# Mutating a minibinder against a Mytilus C1q domain-containing protein

The target is a C1q domain-containing protein from Mytilus.

Target sequence: MAKNSVALQNLPSKSVVVFNSAITNLGNGYNSYTGIFTAPSNGVYAFSWTIVGHQGKTFYTELTLNGNVVARNYVSAVNVQDHPSGSQNVVLEIKKNDKVLVRVLAGHKGQYMYADGWSSFSGYKL

Starting binder sequence: MKELNKKEAKEVYKELGLSVEFDKKELILTVTYRDKTVEVDLPEVGGQFAREIDGIHFGVKAFNDGTVKLAIQEEDNNVYLMRLN

Here is the predicted structure of the unmutated complex.
């Protein structure tokens, strides 16, 4: 997998989050440069993503299917003296070549997310 | 994924209508597509970033050995990989 910094910081609104750890079982459909999963076949897929935030910071995300928001994950440590985590799970029927990705929530900056095995994106075909 | 040489990469930029500039000193990648421009500041050690302009997705990785690579993914899922330095 790619060699990355300990954290993702100050990501612009709607920028794609590229996960550098714990990407599992999506076949070769996940592009580790662009952060896009392109479905290799029709089917029902389960996706999960976890964001670990930094105290005093926020990192809000949304999962999209072909640009359409499917689910959101709200992680905020404002006024918290700890590093909270949040996870979301979705099950989607999708078609070959459909694009699934996680991006920073529109209208928000992704302030701080821990990498290095803390935050993850995974999925598998059922 | 075949890594394109510099000539092949410039042909892709021309074909896609992209302007791609990488400042090796400041480690700034600038991508322009149509009337929109995105700048990405890269760390000296490690790091990866992904951005999108009007359906064109690009991702950049800075490796520990100092190499910097760019991937471009079109709406029709063609993917190109090239070294910026």
């Amino acid at each position: 997998m790619a060699k990355n910094s300990v954290a993702l910081q100050n990501l612009p609104s709607k920028s794609v989050v590229v996960f550098n750890s714990a990407i599992t079982n999506l076949g070769n459909g996940y592009n580790s440069y662009t952060g896009i999963f392109t479905a290799p076949s029709n089917g029902v897929y389960a996706f999960s993503w976890t964001i670990v935030g930094h105290q005093g910071k926020t990192f809000y995300t949304e999962l999209t299917l072909n640009g359409n928001v499917v689910a959101r994950n709200y992680v905020s440590a404002v006024n918290v003296q700890d590093h909270p985590s949040g996870s979301q799970n979705v099950v989607l029927e999708i078609k070959k070549n459909d694009k699934v990705l996680v991006r920073v929530l529109a209208g928000h900056k992704g302030q701080y997310m821990y990498a290095d095995g803390w935050s993850s994106f995974s999925g598998y075909k059922l | 994924m075949k890594e394109l040489n510099k000539k092949e990469a410039k042909e892709v930029y021309k074909e896609l209508g992209l302007s791609v500039e990488f400042d090796k000193k400041e480690l700034i990648l600038t991508v322009t597509y149509r009337d929109k421009t995105v700048e990405v500041d890269l760390p000296e050690v490690g790091g990866q970033f992904a951005r999108e302009i009007d359906g064109i997705h690009f991702g950049v990785k800075a490796f520990n050995d100092g190499t910097v690579k760019l991937a471009i993914q079109e709406e029709d899922n063609n993917v190109y990989l090239m070294r910026l330095n």

All structures and binding outcomes here are computed predictions, not measurements.

## R51→N

If we make R51→N, do we lose affinity?

Prediction: No, we gain it. On binder strand 4, R51 rests against target P12, while the shorter asparagine meets S15. Binder F49 now contacts target P12 and S15, and binder A50 pairs its backbone with target V16. This closer fit may explain the gain. The variant becomes the baseline.

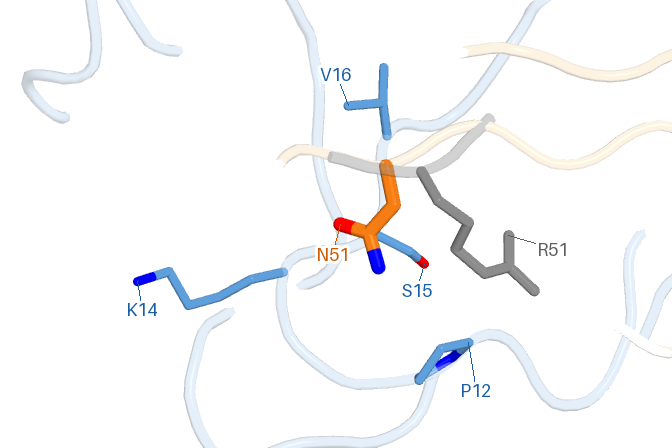
R51→N near target P12, K14, S15 and V16, with the old side chain gray, the new one orange and target residues blue. Here and below, any dashes link polar atoms that lie close in one sampled model; the description keeps to bonds found in a majority of the models.

## F49→W, A50→L and N51→Y

Is combining F49→W, A50→L and N51→Y likely to harm binding?

Prediction: Yes, likely very harmful. No reliable bound structure emerges. All three side chains grow where strand 4 lies against target P12, S15, V16 and T34. Crowding is plausible, but no single mutation can be blamed.

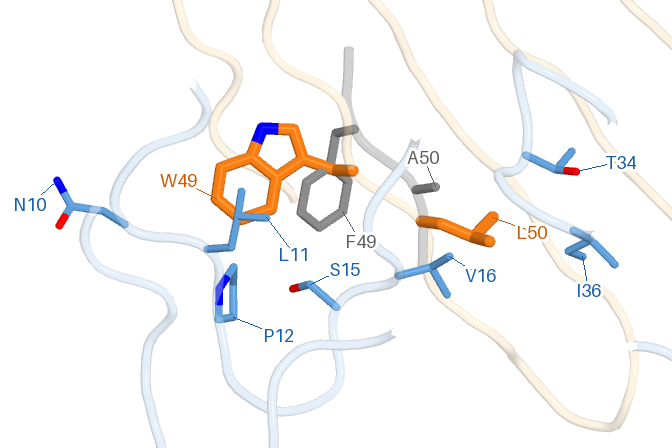
A50→L and F49→W near target P12, S15, V16 and T34.

## M1→N, G59→W and Q73→H

True or false: M1→N, G59→W and Q73→H together weaken binding.

Prediction: True, severely, and the binder's placement becomes uncertain. In the baseline, binder M1 contacts target Y33, and Q73 on strand 6 hydrogen-bonds to target T34 and T38. Binder G59, on strand 5, grazes target Y33 and T34. Tryptophan may not fit there, and histidine may miss glutamine's partners.

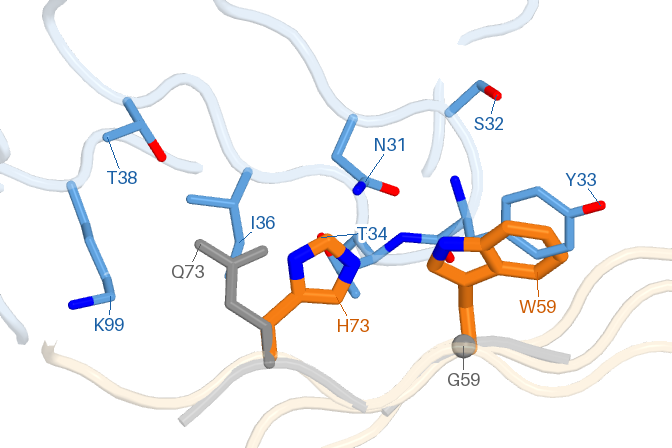
Q73→H and G59→W laid onto the baseline pose, near target Y33, T34, I36 and T38.

## P43→F, G47→L and N51→R

Should P43→F, G47→L and N51→R be considered a gain-of-binding variant?

Prediction: Yes, it gains binding. The new side chains do little directly: F43 has no lasting target contact, L47 brushes target A2, and R51 skims target S13 through V16.

The binder loop holding positions 43 and 47 gains contacts, however. E44 hydrogen-bonds through its backbone to target N10, and V45 pairs with the target Q9 backbone and nestles against L11. Binder Q48 loses its packing against target V18. Replacing proline and glycine alters the shapes a backbone can adopt, which may help this loop settle. All three mutations enter the baseline.

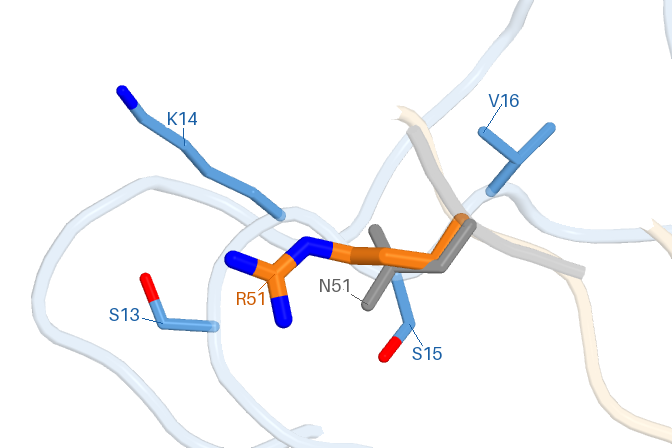
N51→R beside target S13, K14, S15 and V16.

## A50→N, F63→M and Q73→W

If we make A50→N, F63→M and Q73→W, do we lose affinity?

Prediction: Yes, affinity plummets, with no dependable binding geometry. The variant enlarges A50 beside target V16 and T34, removes F63's ring from target Y33, and replaces the glutamine that hydrogen-bonds to target T34. Any of these could contribute.

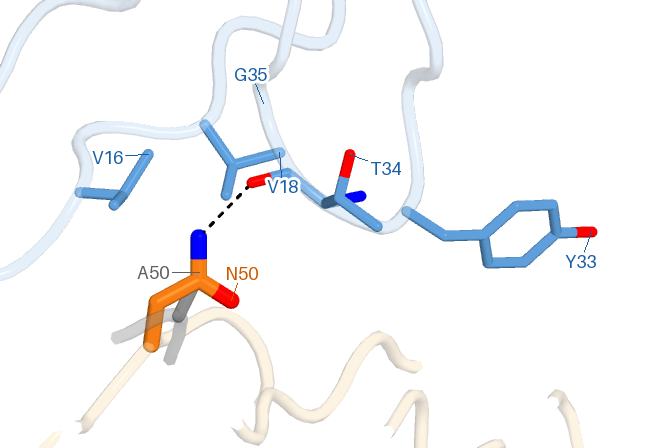
A50→N near target V16, V18, Y33 and T34.

## V45→R, A50→Q and R51→N

Is the combination of V45→R, A50→Q and R51→N likely to be harmful?

Prediction: Yes, likely very harmful, leaving no convincing complex. Asparagine suited position 51 earlier, so suspicion falls on the charged arginine beside hydrophobic target L11, or the longer glutamine between target V16 and T34.

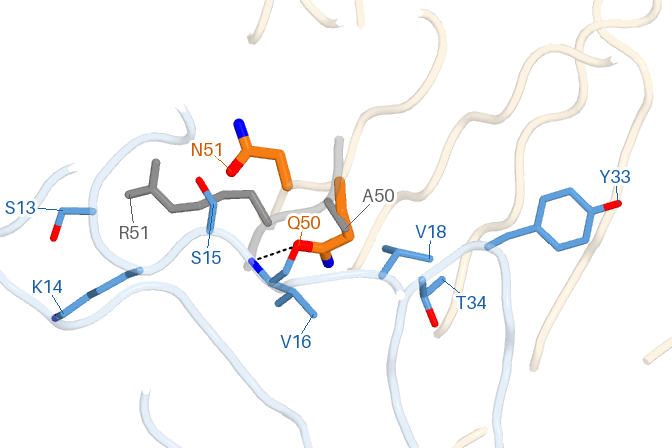
A50→Q and R51→N near target S15, V16, V18 and T34.

## A50→K

True or false: A50→K makes the binder weaker.

Prediction: True, much weaker. This mutation alone leaves the binder without a credible docked position. Alanine's methyl group tucks against target V16 and T34 while its backbone pairs with V16. A long, charged lysine probably cannot fit without separating the backbones.

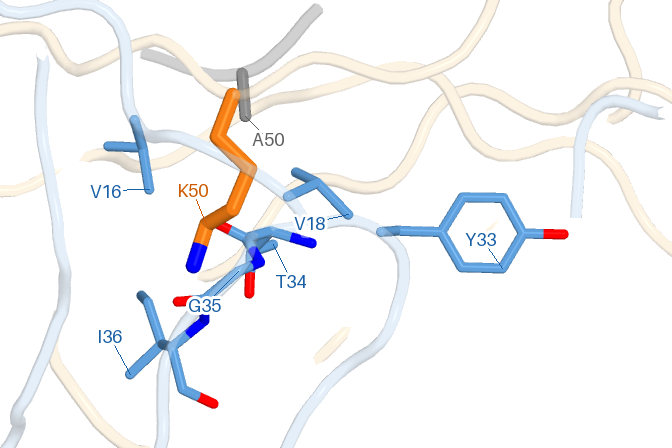
A50→K laid onto the baseline pose, near target V16, V18 and T34.

## V45→Y

Does V45→Y count as a gain-of-binding variant?

Prediction: No, it is about neutral. Tyrosine keeps the backbone pairing with target Q9 and spreads from L11 onto N10 and P12. Binder K61 gains a hydrogen bond to target N20, but E44 loses its bond to target N10 and A50 its packing against target V16. These changes may cancel, and the baseline keeps valine.

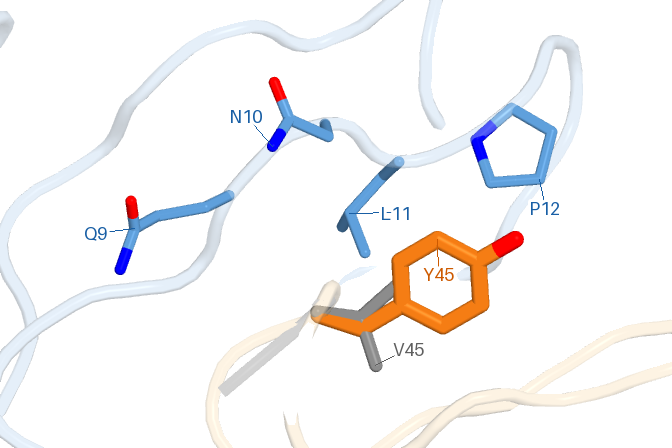
V45→Y beside target Q9, N10, L11 and P12.

## F49→L, A62→S and K69→N

If we make F49→L, A62→S and K69→N, do we lose affinity?

Prediction: Yes, it falls sharply. Binder S62 gains a backbone hydrogen bond to target N4, and N69 bonds to target Y33. But leucine only skims target P12 and S15, where phenylalanine sat firmly. Binder V45 also releases target Q9 and L11, and G46 releases target S5. The new bonds apparently cannot cover those losses.

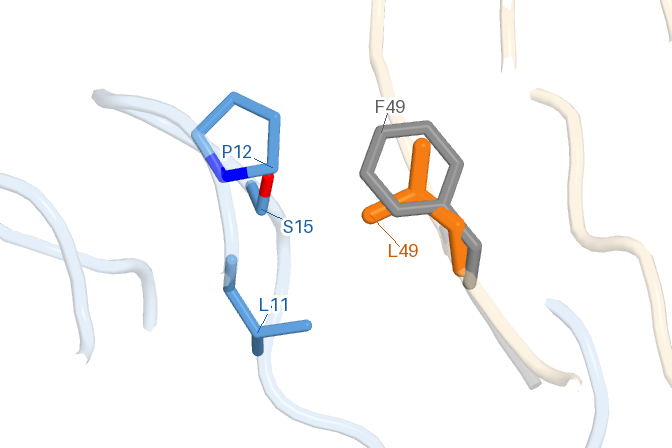
F49→L near target L11, P12 and S15.

## Q48→E

Is Q48→E likely to harm binding?

Prediction: Yes, likely very harmful. Glutamate, on strand 4, still touches target L8 and finds hydrogen bonds to S5 and N20, but loses glutamine's bond to the V18 backbone. Glutamine's amide can donate a hydrogen bond to a backbone carbonyl, whereas charged glutamate cannot. Partly burying that charge may add to the cost.

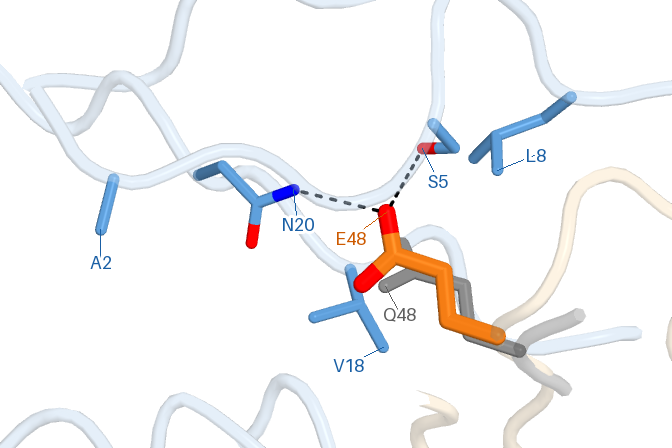
Q48→E among target S5, L8, V18 and N20.

## E75→D

True or false: E75→D weakens binding.

Prediction: False; binding barely shifts. This loop residue hydrogen-bonds to target K99 through its backbone, so the shorter aspartate keeps both the bond and the negative charge. The baseline is unchanged.

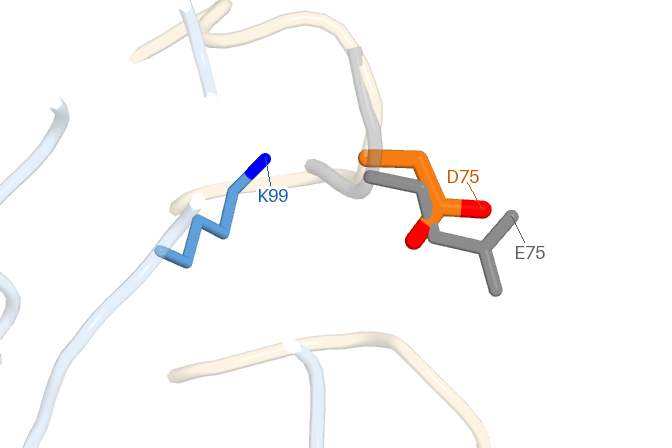
E75→D beside target K99.

## V79→I

Should V79→I be considered a gain-of-binding variant?

Prediction: No, binding stays about level. Both side chains only graze target N31 from strand 7, so the extra carbon seems to have little to grip. Binder L47 picks up a contact with target K3, but the baseline stands.

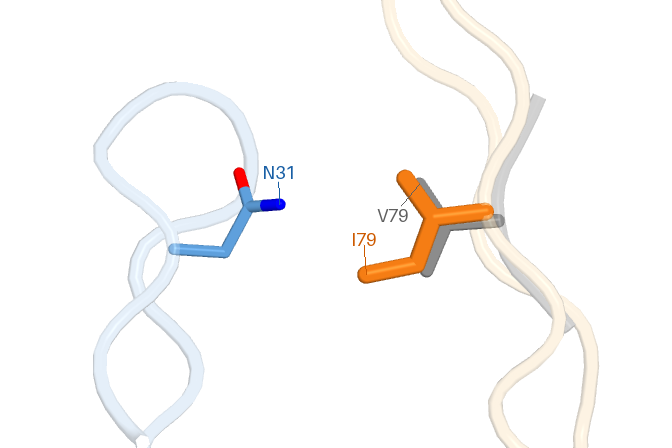
V79→I near target N31.

## E44→M, R51→D and K69→R

Do we lose affinity with E44→M, R51→D and K69→R?

Prediction: No, affinity is roughly kept. M44 preserves the backbone bond to target N10, D51 leans on target S15, and R69 lies against target Y33 as lysine does. Binder K61 gains a bond to target N20, while Q73 slips off target I36. Charge at positions 44 and 51 seems to matter little. The variant is not adopted.

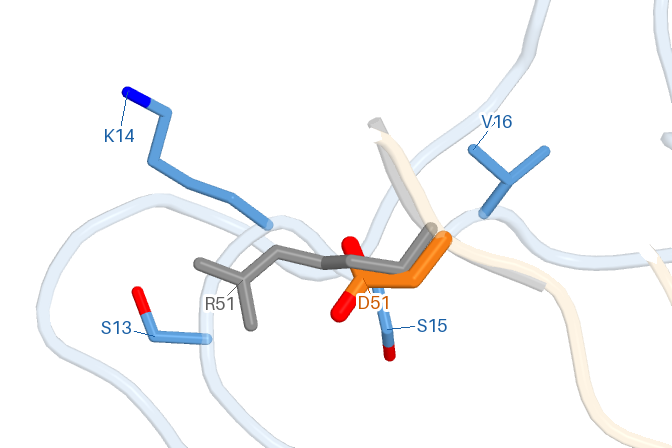
R51→D beside target S13, K14, S15 and V16.

## E3→K, L47→G and R51→Q

Is combining E3→K, L47→G and R51→Q likely to be harmful?

Prediction: No, likely neutral. Binder position 3 has no lasting target contact with either charge, G47 gives up a faint touch on target A2, and Q51 meets target S15. Packing of binder A50 against target V16 and of Q73 against target I36 fades. L47 appears dispensable in this combination, though it stays in the baseline.

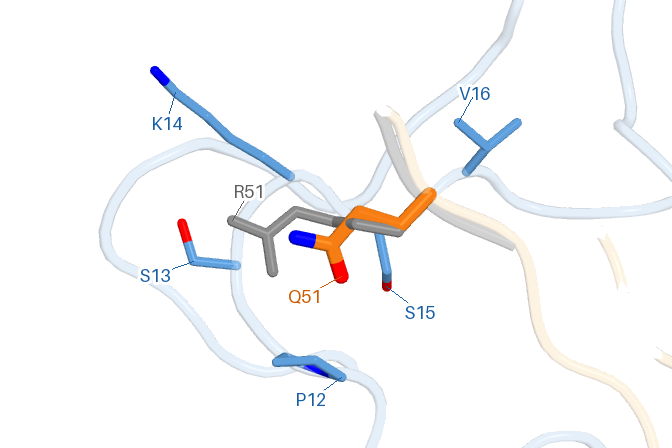
R51→Q near target P12, S13, K14, S15 and V16.

## A50→G, K61→L and N77→Y

True or false: A50→G, K61→L and N77→Y make a weaker binder.

Prediction: True, far weaker, with no trustworthy bound arrangement. Glycine removes the methyl group against target V16 and T34. Leucine on strand 5 cannot reproduce lysine's hydrogen bond to the target S32 backbone, and tyrosine on strand 7 may miss asparagine's bonds to target N97 and K99. Their separate costs are unknown.

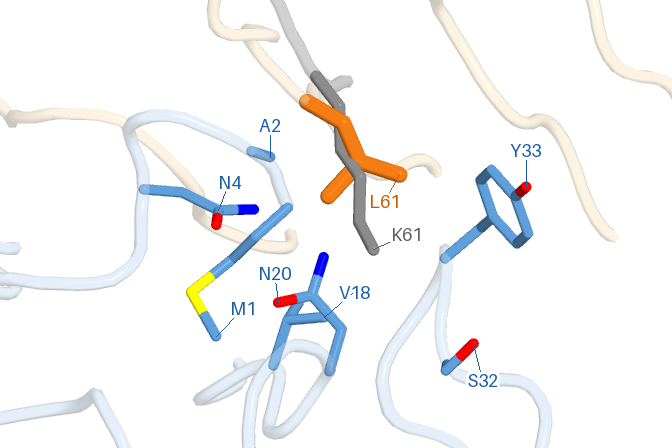
K61→L near target N20, S32 and Y33.

## Q48→V, A50→S and K61→H

Is Q48→V with A50→S and K61→H a gain-of-binding variant?

Prediction: No, it loses a great deal of binding. S50 keeps alanine's contacts and adds a bond to the target T34 backbone, while H61 bonds to the target S32 and Y33 backbones. V48 touches target V18 but cannot hydrogen-bond to it as glutamine does. Binder G46 also loses target S5, and K69 loses target Y33. The missing V18 bond echoes Q48→E, though it is not isolated here.

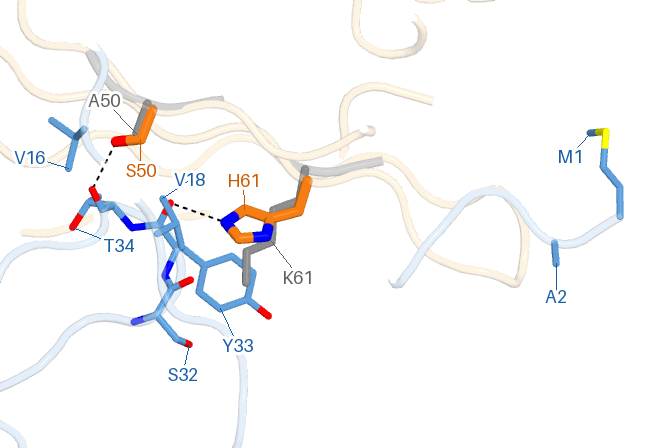
A50→S and K61→H near target V16, S32, Y33 and T34.

## F49→L

If we make only F49→L, do we lose affinity?

Prediction: Yes, affinity falls. Leucine makes only glancing contact with target L11, P12 and S15, and binder G46 loses its backbone bond to target S5. A flat aromatic ring probably covers the proline better. The loss is smaller than with A62→S and K69→N included, suggesting those add a cost.

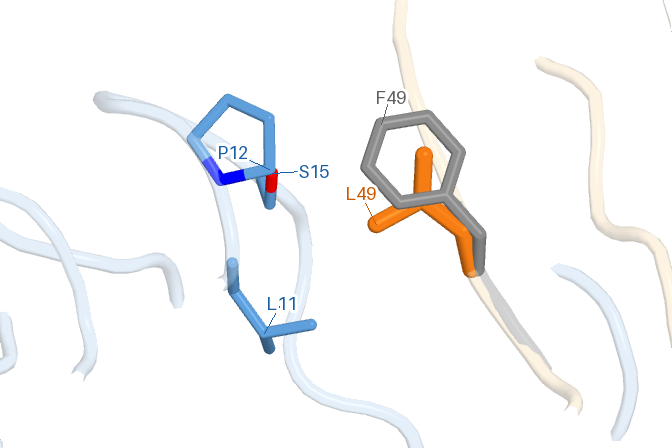
F49→L beside target L11, P12 and S15.

## A50→L, H57→L and K61→W

Are A50→L, H57→L and K61→W together likely to harm binding?

Prediction: Yes, likely very harmful, and no clear binding mode remains. Leucine may crowd target V16 and T34 at position 50, the ring of H57 no longer meets target I36, and bulky tryptophan replaces the lysine bonded to target S32. Their effects cannot be separated.

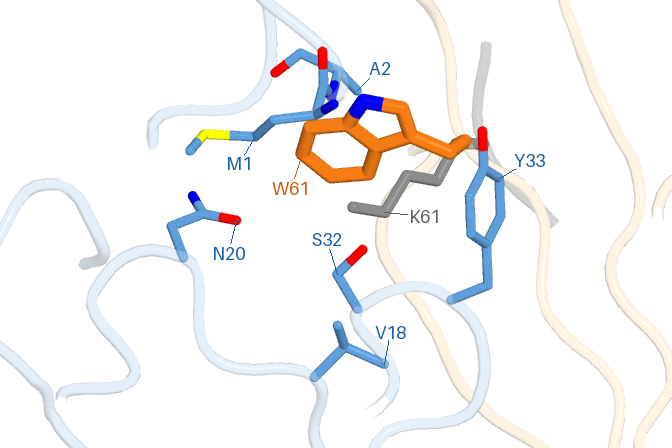
K61→W laid onto the baseline pose, near target N20, S32 and Y33.

## What this target wants from a binder

The best design comes from the P43→F, G47→L and N51→R variant. With arginine restored at 51, it differs from the start only at positions 43 and 47. It is predicted to bind far better than the start, with a confidently modelled interface.

Final binder sequence: MKELNKKEAKEVYKELGLSVEFDKKELILTVTYRDKTVEVDLFEVGLQFAREIDGIHFGVKAFNDGTVKLAIQEEDNNVYLMRLN

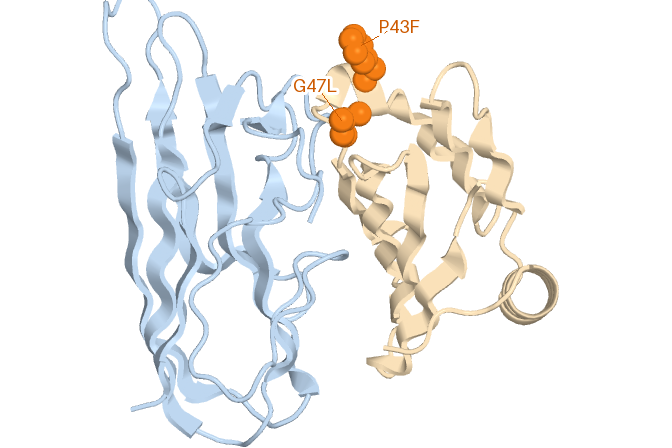
The final complex, with the target pale blue, the binder pale orange and side chains that differ from the start as orange spheres.

The predictions favor a binder whose loop and strand 4 lie closely along the target's N-terminal stretch. Binder residues 44 to 46 use their backbones to bond with target N10, Q9 and S5. The clearest side-chain preferences follow: glutamine at 48 for the target V18 backbone, phenylalanine at 49 over target P12 and S15, and a small alanine at 50 against target V16 and T34.

Binder M1, K61, F63, K69, A71 and L81 offer nonpolar surface to target Y33, while H57 and Q73 contact target I36. Polar groups on binder K61, Q73 and N77 bond to target S32, T34, N97 and K99. These are sensible to keep, although none was mutated alone.

Binder positions 3, 44, 47, 51, 75 and 79 tolerate the substitutions in the neutral variants, as do tyrosine at 45 and arginine at 69. The predictions argue against a negative charge at 48, leucine at 49, a long side chain at 50, and trading established contacts for new hydrogen bonds elsewhere.